Reading mutations at an interface: a minibinder against a DUF427 protein

The target was a DUF427 domain-containing protein from Polyporales, possibly represented here by just one domain, and the binder was a 68-residue minibinder with three helices. All structures and outcomes below come from computation, and none was measured in an assay.

Target sequence: MTVGINQHSAPDAVAFFWHNIMVKVSLSGTVLADSDDTITVEGNHYFPPDAVNAAALTPSTTHTTCPYKGVASYYNATLNGKTVVNDVAWYYPEPKEAANAIGGYVAFYKSKVDIDE

Starting design: SVRLEELSPAQRRFVKEFRPYMKQVEAAARAGVSEAETKQLAYQALLRVIDGDPEKLRLFAEIYERMQ

Backbone model:
């Protein structure tokens, strides 16, 4: 079977396909999250927990409350043992019913990271 | 780019079927497999998922066209 579409060889076409499915978050060349299975809510990409670079994220003391989603917990970006960005990401560990689908999923501030989407 | 939530149920099932193979391909890339070989592995993964099924080939083509 030949999968060649216009300007690409078949292997190039498959690589292009997958790249366009993936959403990747990086900071200073370090990948913070990478997934084909994000959920978009209010313009934010929410990443499943297993797609997040846990070694680069540390708990923040910041919490905020959304009347519809619940209490958000935050992460700081920590690279090489140093916190480089405060409150880079948030998640809802105990979401209200309206946000059940993104419970535990992690979203990143577009202004604080590089998002390839 | 194209998100799963923008796809039909059949297209979404196709992407989810492809995902575990692509995770293996990504692991090979992290282990130092060349870019050219990584693309070949991805192509073989697609061929394995499609398995000669013209409906799956059609689903791939439909999603690919949305990326144009």
């Amino acid at each position: 079977m030949t999968v060649g579409i216009n300007q690409h060889s078949a292997p190039d076409a498959v690589a292009f396909f997958w790249h366009n499915i993936m959403v990747k978050v990086s900071l200073s060349g370090t990948v913070l999250a990478d997934s084909d299975d994000t959920i978009t809510v209010e313009g934010n990409h929410y990443f499943p927990p297993d797609a997040v670079n846990a070694a680069a994220l540390t708990p923040s003391t910041t919490h905020t409350t959304c009347p519809y989603k619940g209490v958000a917990s935050y992460y700081n970006a920590t690279l090489n043992g140093k916190t480089v960005v405060n409150d880079v990401a948030w998640y809802y560990p105990e979401p209200k019913e309206a946000a059940n689908a993104i419970g535990g999923y992690v979203a990143f501030y577009k202004s604080k990271v590089d998002i390839d989407e | 780019s194209v998100r799963l939530e923008e796809l039909s149920p059949a297209q979404r099932r196709f992407v989810k079927e492809f995902r575990p193979y692509m995770k293996q391909v990504e692991a090979a890339a992290r282990a130092g497999v060349s870019e050219a070989e990584t693309k070949q592995l991805a192509y073989q993964a697609l061929l394995r998922v499609i398995d000669g099924d013209p409906e799956k080939l059609r689903l791939f083509a439909e999603i690919y066209e949305r990326m144009q």

The starting design sat around a largely nonpolar helical stretch of the target, from Ala10 to Ile21. From the binder's first helix, Phe18, Met22 and Glu26 met target Trp18, while Arg19 formed salt bridges with target Asp36 and Asp37. From the second helix, Lys39 paired with target Asp12, and Tyr43 lay over target Ala10, Pro11 and Val14. From the third, Phe60, Ile63, Tyr64 and Met67 gathered around target Phe17. The binder's N-terminal loop hydrogen-bonded to the target at Asn20 through Met22.

In each round, a script mutated the best design so far, called the parent, and the variant was compared with it. Mutations always refer to the binder.

Round 1. Phe18→His changed a first-helix residue that lay against target Val14, Phe17 and Trp18. The predicted verdict was a greatly impaired binder. No reliable pose emerged, so there were no new contacts to inspect. Histidine keeps a flat ring but adds polar nitrogens, and that combination may have fitted this site poorly.

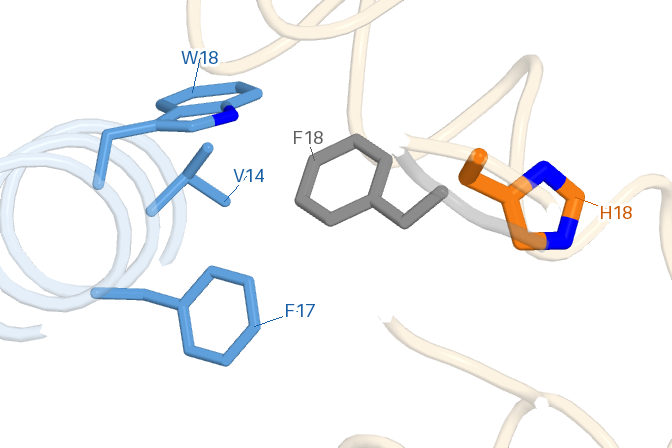
Phe18→His beside target Val14, Phe17 and Trp18, with the old side chain in gray, the new one in orange and target residues in blue. Throughout, dashed lines are the polar contacts of just the one model drawn; a bond that most other predictions lack is treated as absent in the text.

Round 2. Tyr43→Val shortened the second-helix side chain covering target Ala10, Pro11 and Val14. The variant was predicted to bind about as tightly as the parent. Valine still reached Ala10 and Pro11, and the binder's Ala42 took up contact with Val14. The patch thus stayed covered, which probably explains why the ring could be spared. The parent was retained.

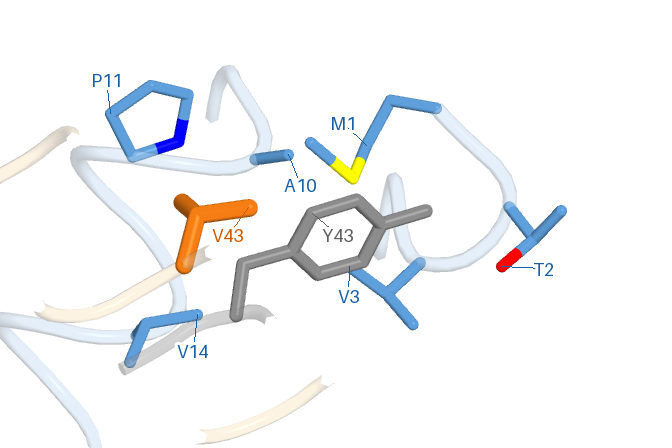
Tyr43→Val with target Met1, Thr2, Val3, Ala10, Pro11 and Val14.

Round 3. Leu57→Ala/Tyr64→Met altered the third helix, where Leu57 touched target Met1, and Tyr64 hydrogen-bonded to target His8 and rested on Ala13, Phe16 and Phe17. Applied to the parent, the pair was essentially neutral for predicted binding. Ala57 made no lasting contact, while Met64 kept Phe16 and Phe17 but gave up His8 and Ala13. Nonpolar contact with the phenylalanines may have been the useful part of the tyrosine's role. Neither mutation was kept.

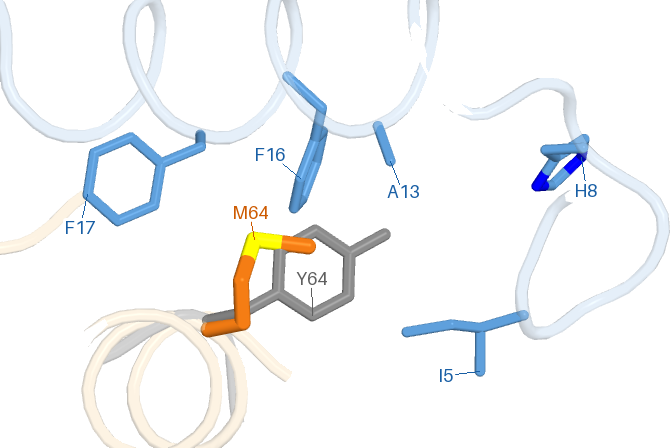
Tyr64→Met with target Ile5, His8, Ala13, Phe16 and Phe17.

Round 4. Phe14→Tyr added a hydroxyl to a first-helix residue that only grazed target Phe17. The calculation returned an impaired binder. Tyrosine grazed Phe17 in the same way, and the binder's Ser1 gained a hydrogen bond to the backbone of target Glu117. These contacts did not explain the decline.

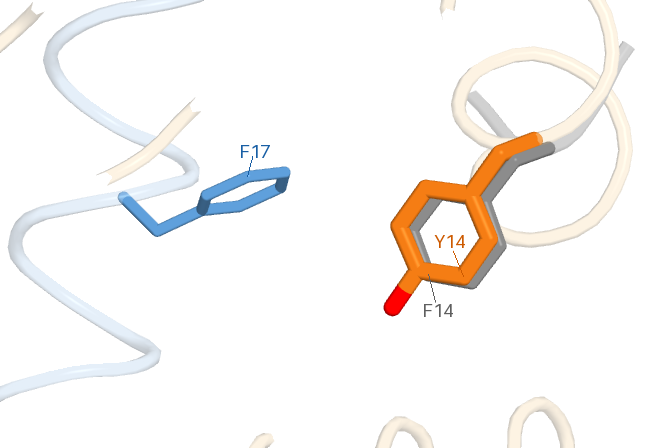
Phe14→Tyr near target Phe17.

Round 5. Ile50→Lys put a charge in the second helix, where isoleucine had leaned on target Met1. Modelled binding was much like the parent's. Lysine had no persistent partner on the target. Elsewhere, binder Phe14 settled against target Phe17, and binder Ala42 and Phe60 met target Val14 as Tyr43 let go of it. Together with round 3, this suggested that individual contacts to the target's first residue were worth little. The parent stayed in place.

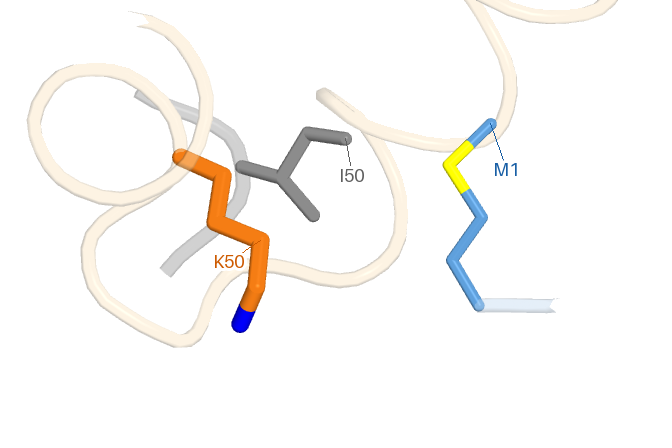
Ile50→Lys near target Met1.

Round 6. Ser1→Tyr/Gln40→Phe introduced two aromatic rings. Ser1, at the tip of the N-terminal loop, touched target Asn20 and hydrogen-bonded to it through the backbone, while Gln40 in the second helix brushed target Pro11. The pair strongly disfavored predicted binding, and the complex could not be modelled with confidence. Either ring might have crowded its surroundings, but neither was tested alone.

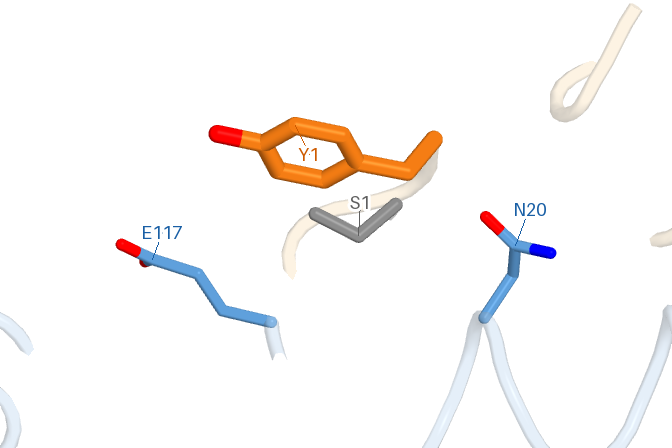
Ser1→Tyr with target Asn20 and Glu117.

Round 7. Phe18→Asp/Tyr64→Met replaced the ring facing target Val14, Phe17 and Trp18, along with the ring contacting target His8, Ala13, Phe16 and Phe17. The computed verdict was a severely impaired binder, with no dependable pose. Because Met64 had been tolerated in round 3, suspicion fell on Asp18, although it was not isolated. A short, charged side chain is costly to bury among nonpolar groups, since it loses water without gaining a partner.

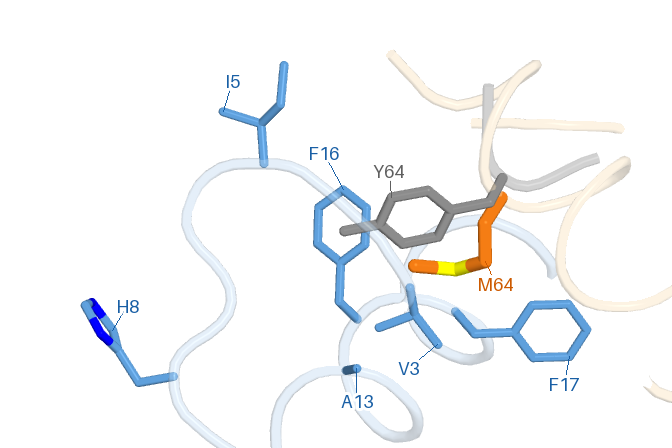
Tyr64→Met with target Val3, Ile5, His8, Ala13, Phe16 and Phe17.

Round 8. Tyr43→Arg/Tyr64→Trp changed the tyrosine over target Ala10, Pro11 and Val14 and the one beside target His8, Ala13, Phe16 and Phe17. This variant was expected to bind far more loosely, and its placement on the target was uncertain. Arginine brought charge to a nonpolar patch, and tryptophan needed more room than tyrosine. Either could have been responsible.

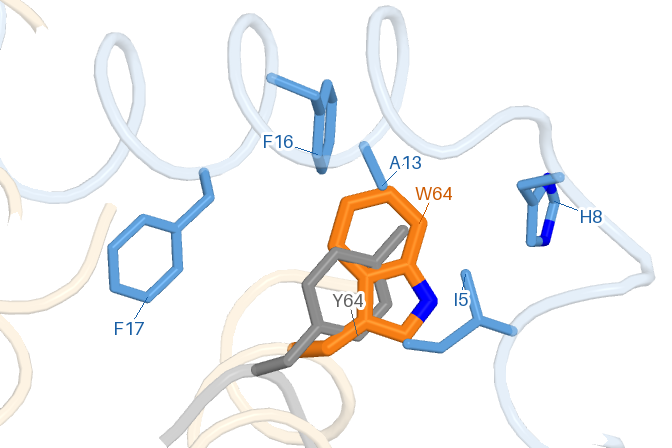
Tyr64→Trp with target Ile5, His8, Ala13, Phe16 and Phe17.

Round 9. Glu26→Asp/Gly52→Glu shortened a first-helix residue that hydrogen-bonded to target Trp18 and changed a loop glycine with no regular target contact. Together they left predicted binding about where it was. Asp26 only skimmed Trp18, and Glu52 found no partner. The lost hydrogen bond apparently counted for little, as is common where water can substitute. The parent was again retained.

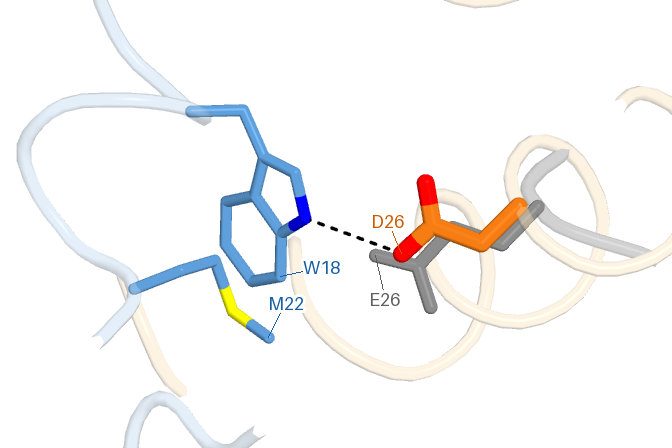
Glu26→Asp with target Trp18 and Met22.

Round 10. Lys39→Trp replaced a second-helix residue that formed a salt bridge with target Asp12 and also lay along Pro11 and Ala15. By prediction, this was an impaired binder. Tryptophan spread across target Pro11, Val14, Ala15 and Trp18, but the salt bridge was gone. The added nonpolar contact seemingly could not repay the loss of a charge partner for Asp12.

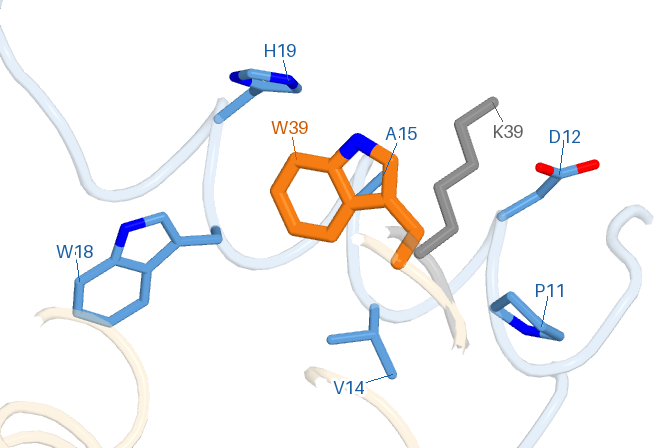
Lys39→Trp with target Pro11, Asp12, Val14, Ala15, Trp18 and His19.

Round 11. Arg3→Gly/Met22→Gln affected two regions. Arg3 in the N-terminal loop hydrogen-bonded to the backbone of target Asn20, Ile21 and Met22 and touched Val23, while the binder's own Met22, in the first helix, rested on target Trp18. Predicted binding was far looser, and no trustworthy pose remained. Glycine removes a side chain and makes a loop more flexible, and glutamine makes a nonpolar contact polar. Both were plausible causes, and the round could not separate them.

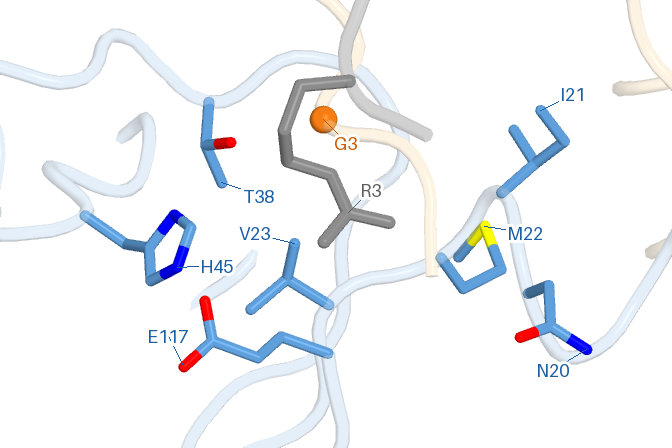
Arg3→Gly with target Asn20, Ile21, Met22, Val23, Thr38, His45 and Glu117.

Round 12. Phe18→Ile/Ile63→Tyr changed the first-helix ring against target Val14, Phe17 and Trp18 and a third-helix residue that also met Phe17. The combination weighed heavily against predicted binding, leaving the pose unresolved. Branched isoleucine might have fitted badly at position 18, or tyrosine might have been too large at 63. Merely keeping both positions largely hydrophobic was not enough.

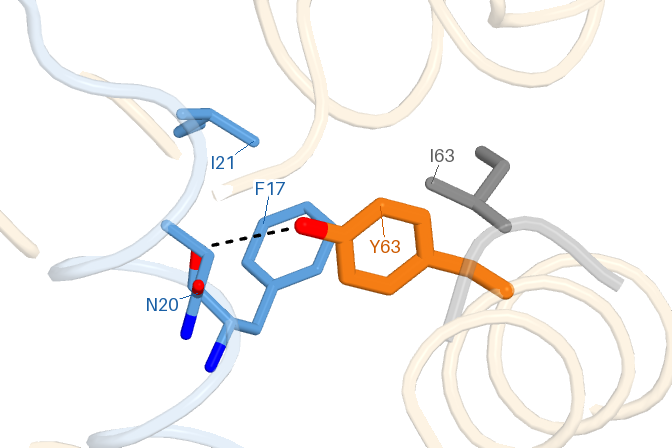
Ile63→Tyr with target Phe17, Asn20 and Ile21.

Round 13. Leu4→Lys/Glu26→Val replaced a loop leucine lying against target Asp37 and the glutamate that hydrogen-bonded to target Trp18. The predicted verdict was an improved binder. Lys4 formed a salt bridge with Asp37 and a hydrogen bond to the backbone of target Thr38, while Val26 lightly touched target Asp34. The binder's existing Lys23 gained a salt bridge with target Asp50. In exchange, binder Glu5 lost a hydrogen bond to target Thr40, and binder Arg19 and Met67 lost contact with target Trp18 and Ile21, respectively. Adding a positive charge and removing a negative one probably suited this aspartate-rich surface, though neither mutation could take the credit alone. Both were carried forward in the new parent.

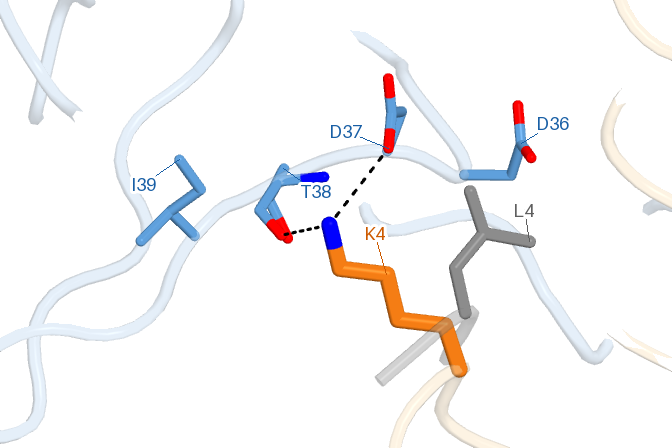
Leu4→Lys with target Asp36, Asp37, Thr38 and Ile39.

Round 14. Phe18→Gln again replaced the ring against target Val14, Phe17 and Trp18, now with Lys4 and Val26 present. The variant was predicted to bind much more tightly. Glutamine retained only the Trp18 contact. Binder Val26 closed against target Asp34, binder Met67 regained target Ile21, and binder Val15 released it. A slender, flexible, neutral side chain may have let the helices settle in a way that a ring, a branch or a charge did not. However, histidine, aspartate and isoleucine had been tried in the earlier parent, the last two alongside other mutations, so the background may also have mattered. Gln18 was kept, and this variant became the parent.

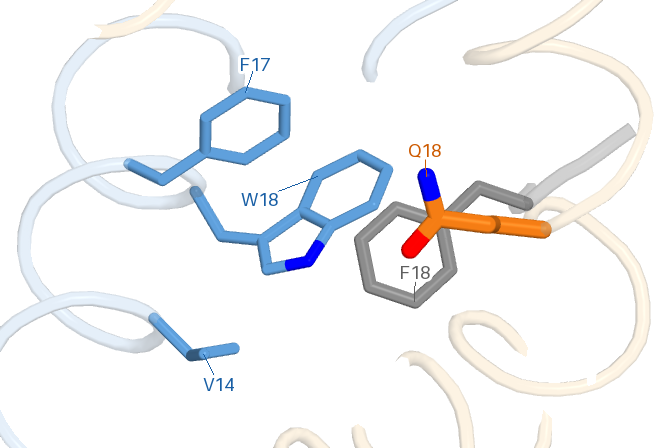
Phe18→Gln with target Val14, Phe17 and Trp18.

Round 15. Met22→Phe/Gln68→Ala changed the binder's methionine on target Trp18 and its C-terminal residue, which made only glancing contact with target Phe16. Applied to the new parent, the pair sharply disfavored predicted binding and gave no credible pose. A rigid ring may have been unable to fit against Trp18 as methionine did. That seemed likelier than an effect of the peripheral Gln68, but it remained an inference.

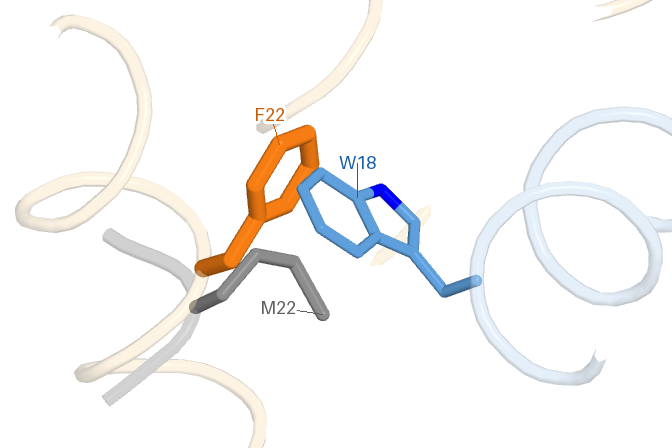
Met22→Phe near target Trp18, with the variant laid onto the earlier design's pose.

Round 16. Phe60→Val/Ile63→Val shrank two third-helix residues that both pressed on target Phe17. The computed result was a badly impaired binder that could not be placed reliably. Smaller side chains probably left a gap around Phe17 or loosened the binder's own core. The share belonging to each mutation was unknown.

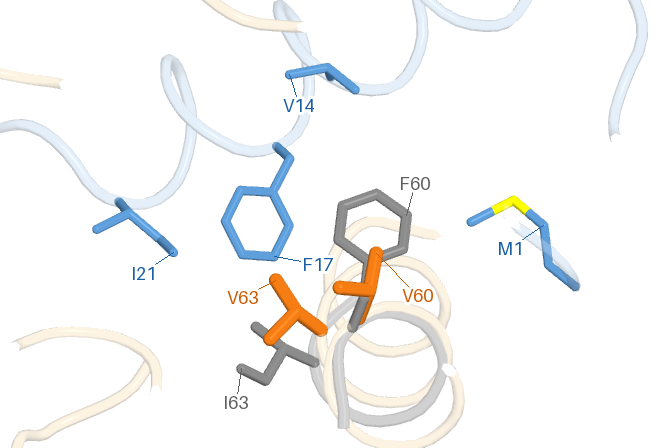
Phe60→Val/Ile63→Val with target Met1, Val14, Phe17 and Ile21, with the variant laid onto the earlier design's pose.

Round 17. Lys23→Ser changed the first-helix residue paired with target Asp50. Binding was predicted to be far looser than the parent's. Serine made no sustained target contact, and binder Val26 and Arg30 lost their hold on target Asp34 and Asn53, respectively. This single mutation suggested that the long, charged lysine anchored that whole end of the helix.

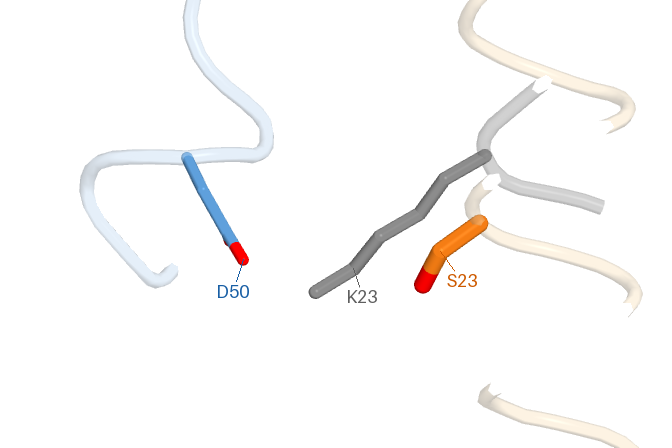
Lys23→Ser near target Asp50.

Round 18. Leu47→Gln made a second-helix residue polar where, in this parent, it lay against target Val3. The change strongly disfavored modelled binding. Glutamine kept no stable contact with the target. Losing the nonpolar contact probably contributed, and the binder's helix packing may also have suffered, since such a small contact hardly accounted for so large a drop.

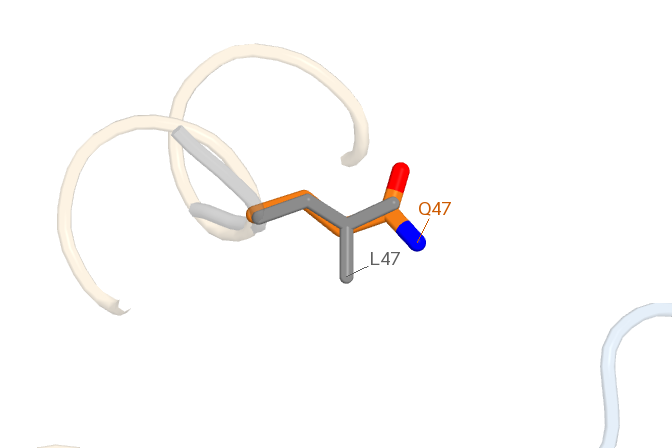
Leu47→Gln, with the old binder laid onto the new pose and no target residue close enough to be drawn.

Round 19. Tyr43→Trp enlarged the ring over target Ala10, Pro11 and Val14. The predicted verdict was an impaired binder. Tryptophan touched the same residues, and binder Met22 gained contact with target Met22, so the contacts did not explain the loss. Since valine had been tolerated in the earlier parent, this position may simply have had nothing to gain from extra bulk.

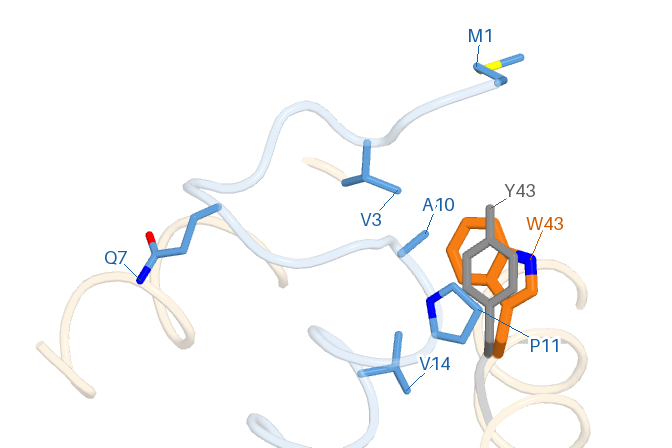
Tyr43→Trp with target Met1, Val3, Gln7, Ala10, Pro11 and Val14.

The best design overall was that of round 14, carrying Leu4→Lys/Phe18→Gln/Glu26→Val. It was predicted to bind far better than the starting design, and its interface was modelled with confidence.

Final design: SVRKEELSPAQRRFVKEQRPYMKQVVAAARAGVSEAETKQLAYQALLRVIDGDPEKLRLFAEIYERMQ

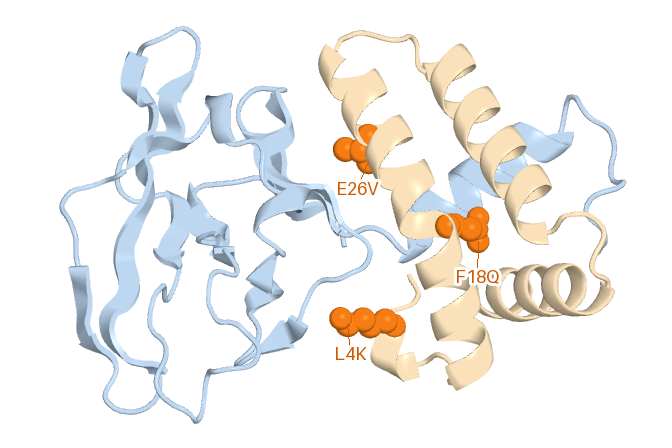
The whole final complex, with the target in pale blue, the binder in pale orange and the side chains that differ from the start as orange spheres.

The predictions favored a binder that surrounded the target's nonpolar helix with well-fitted side chains. Binder Phe60, Ile63, Tyr64 and Met67 enclosed target Phe17, and Leu47 covered target Val3. Target Trp18 was best served by flexible, uncharged residues, Gln18 and Met22, while binder position 43 accepted tyrosine or valine over target Ala10 and Pro11.

Around this center, the predictions favored long, positive side chains facing the target's aspartates: binder Lys23 with Asp50, Lys39 with Asp12, and Lys4 and Arg19 with the Asp36 and Asp37 loop. The evidence was most direct for Lys23 and Lys39, each of which was mutated alone. The binder's first three residues also retained their hydrogen bonds to the target around Asn20.

The changes to avoid, on these predictions, were removing those lysines, making position 47 polar, shrinking positions 60 and 63 together, and placing histidine at 18, tyrosine at 14, or tryptophan at 39 or 43. Binder positions 50 and 57 appeared more forgiving in the starting design. Overall, the modelled target rewarded matched charge and close fit, and no variant that introduced a larger aromatic side chain improved on its parent.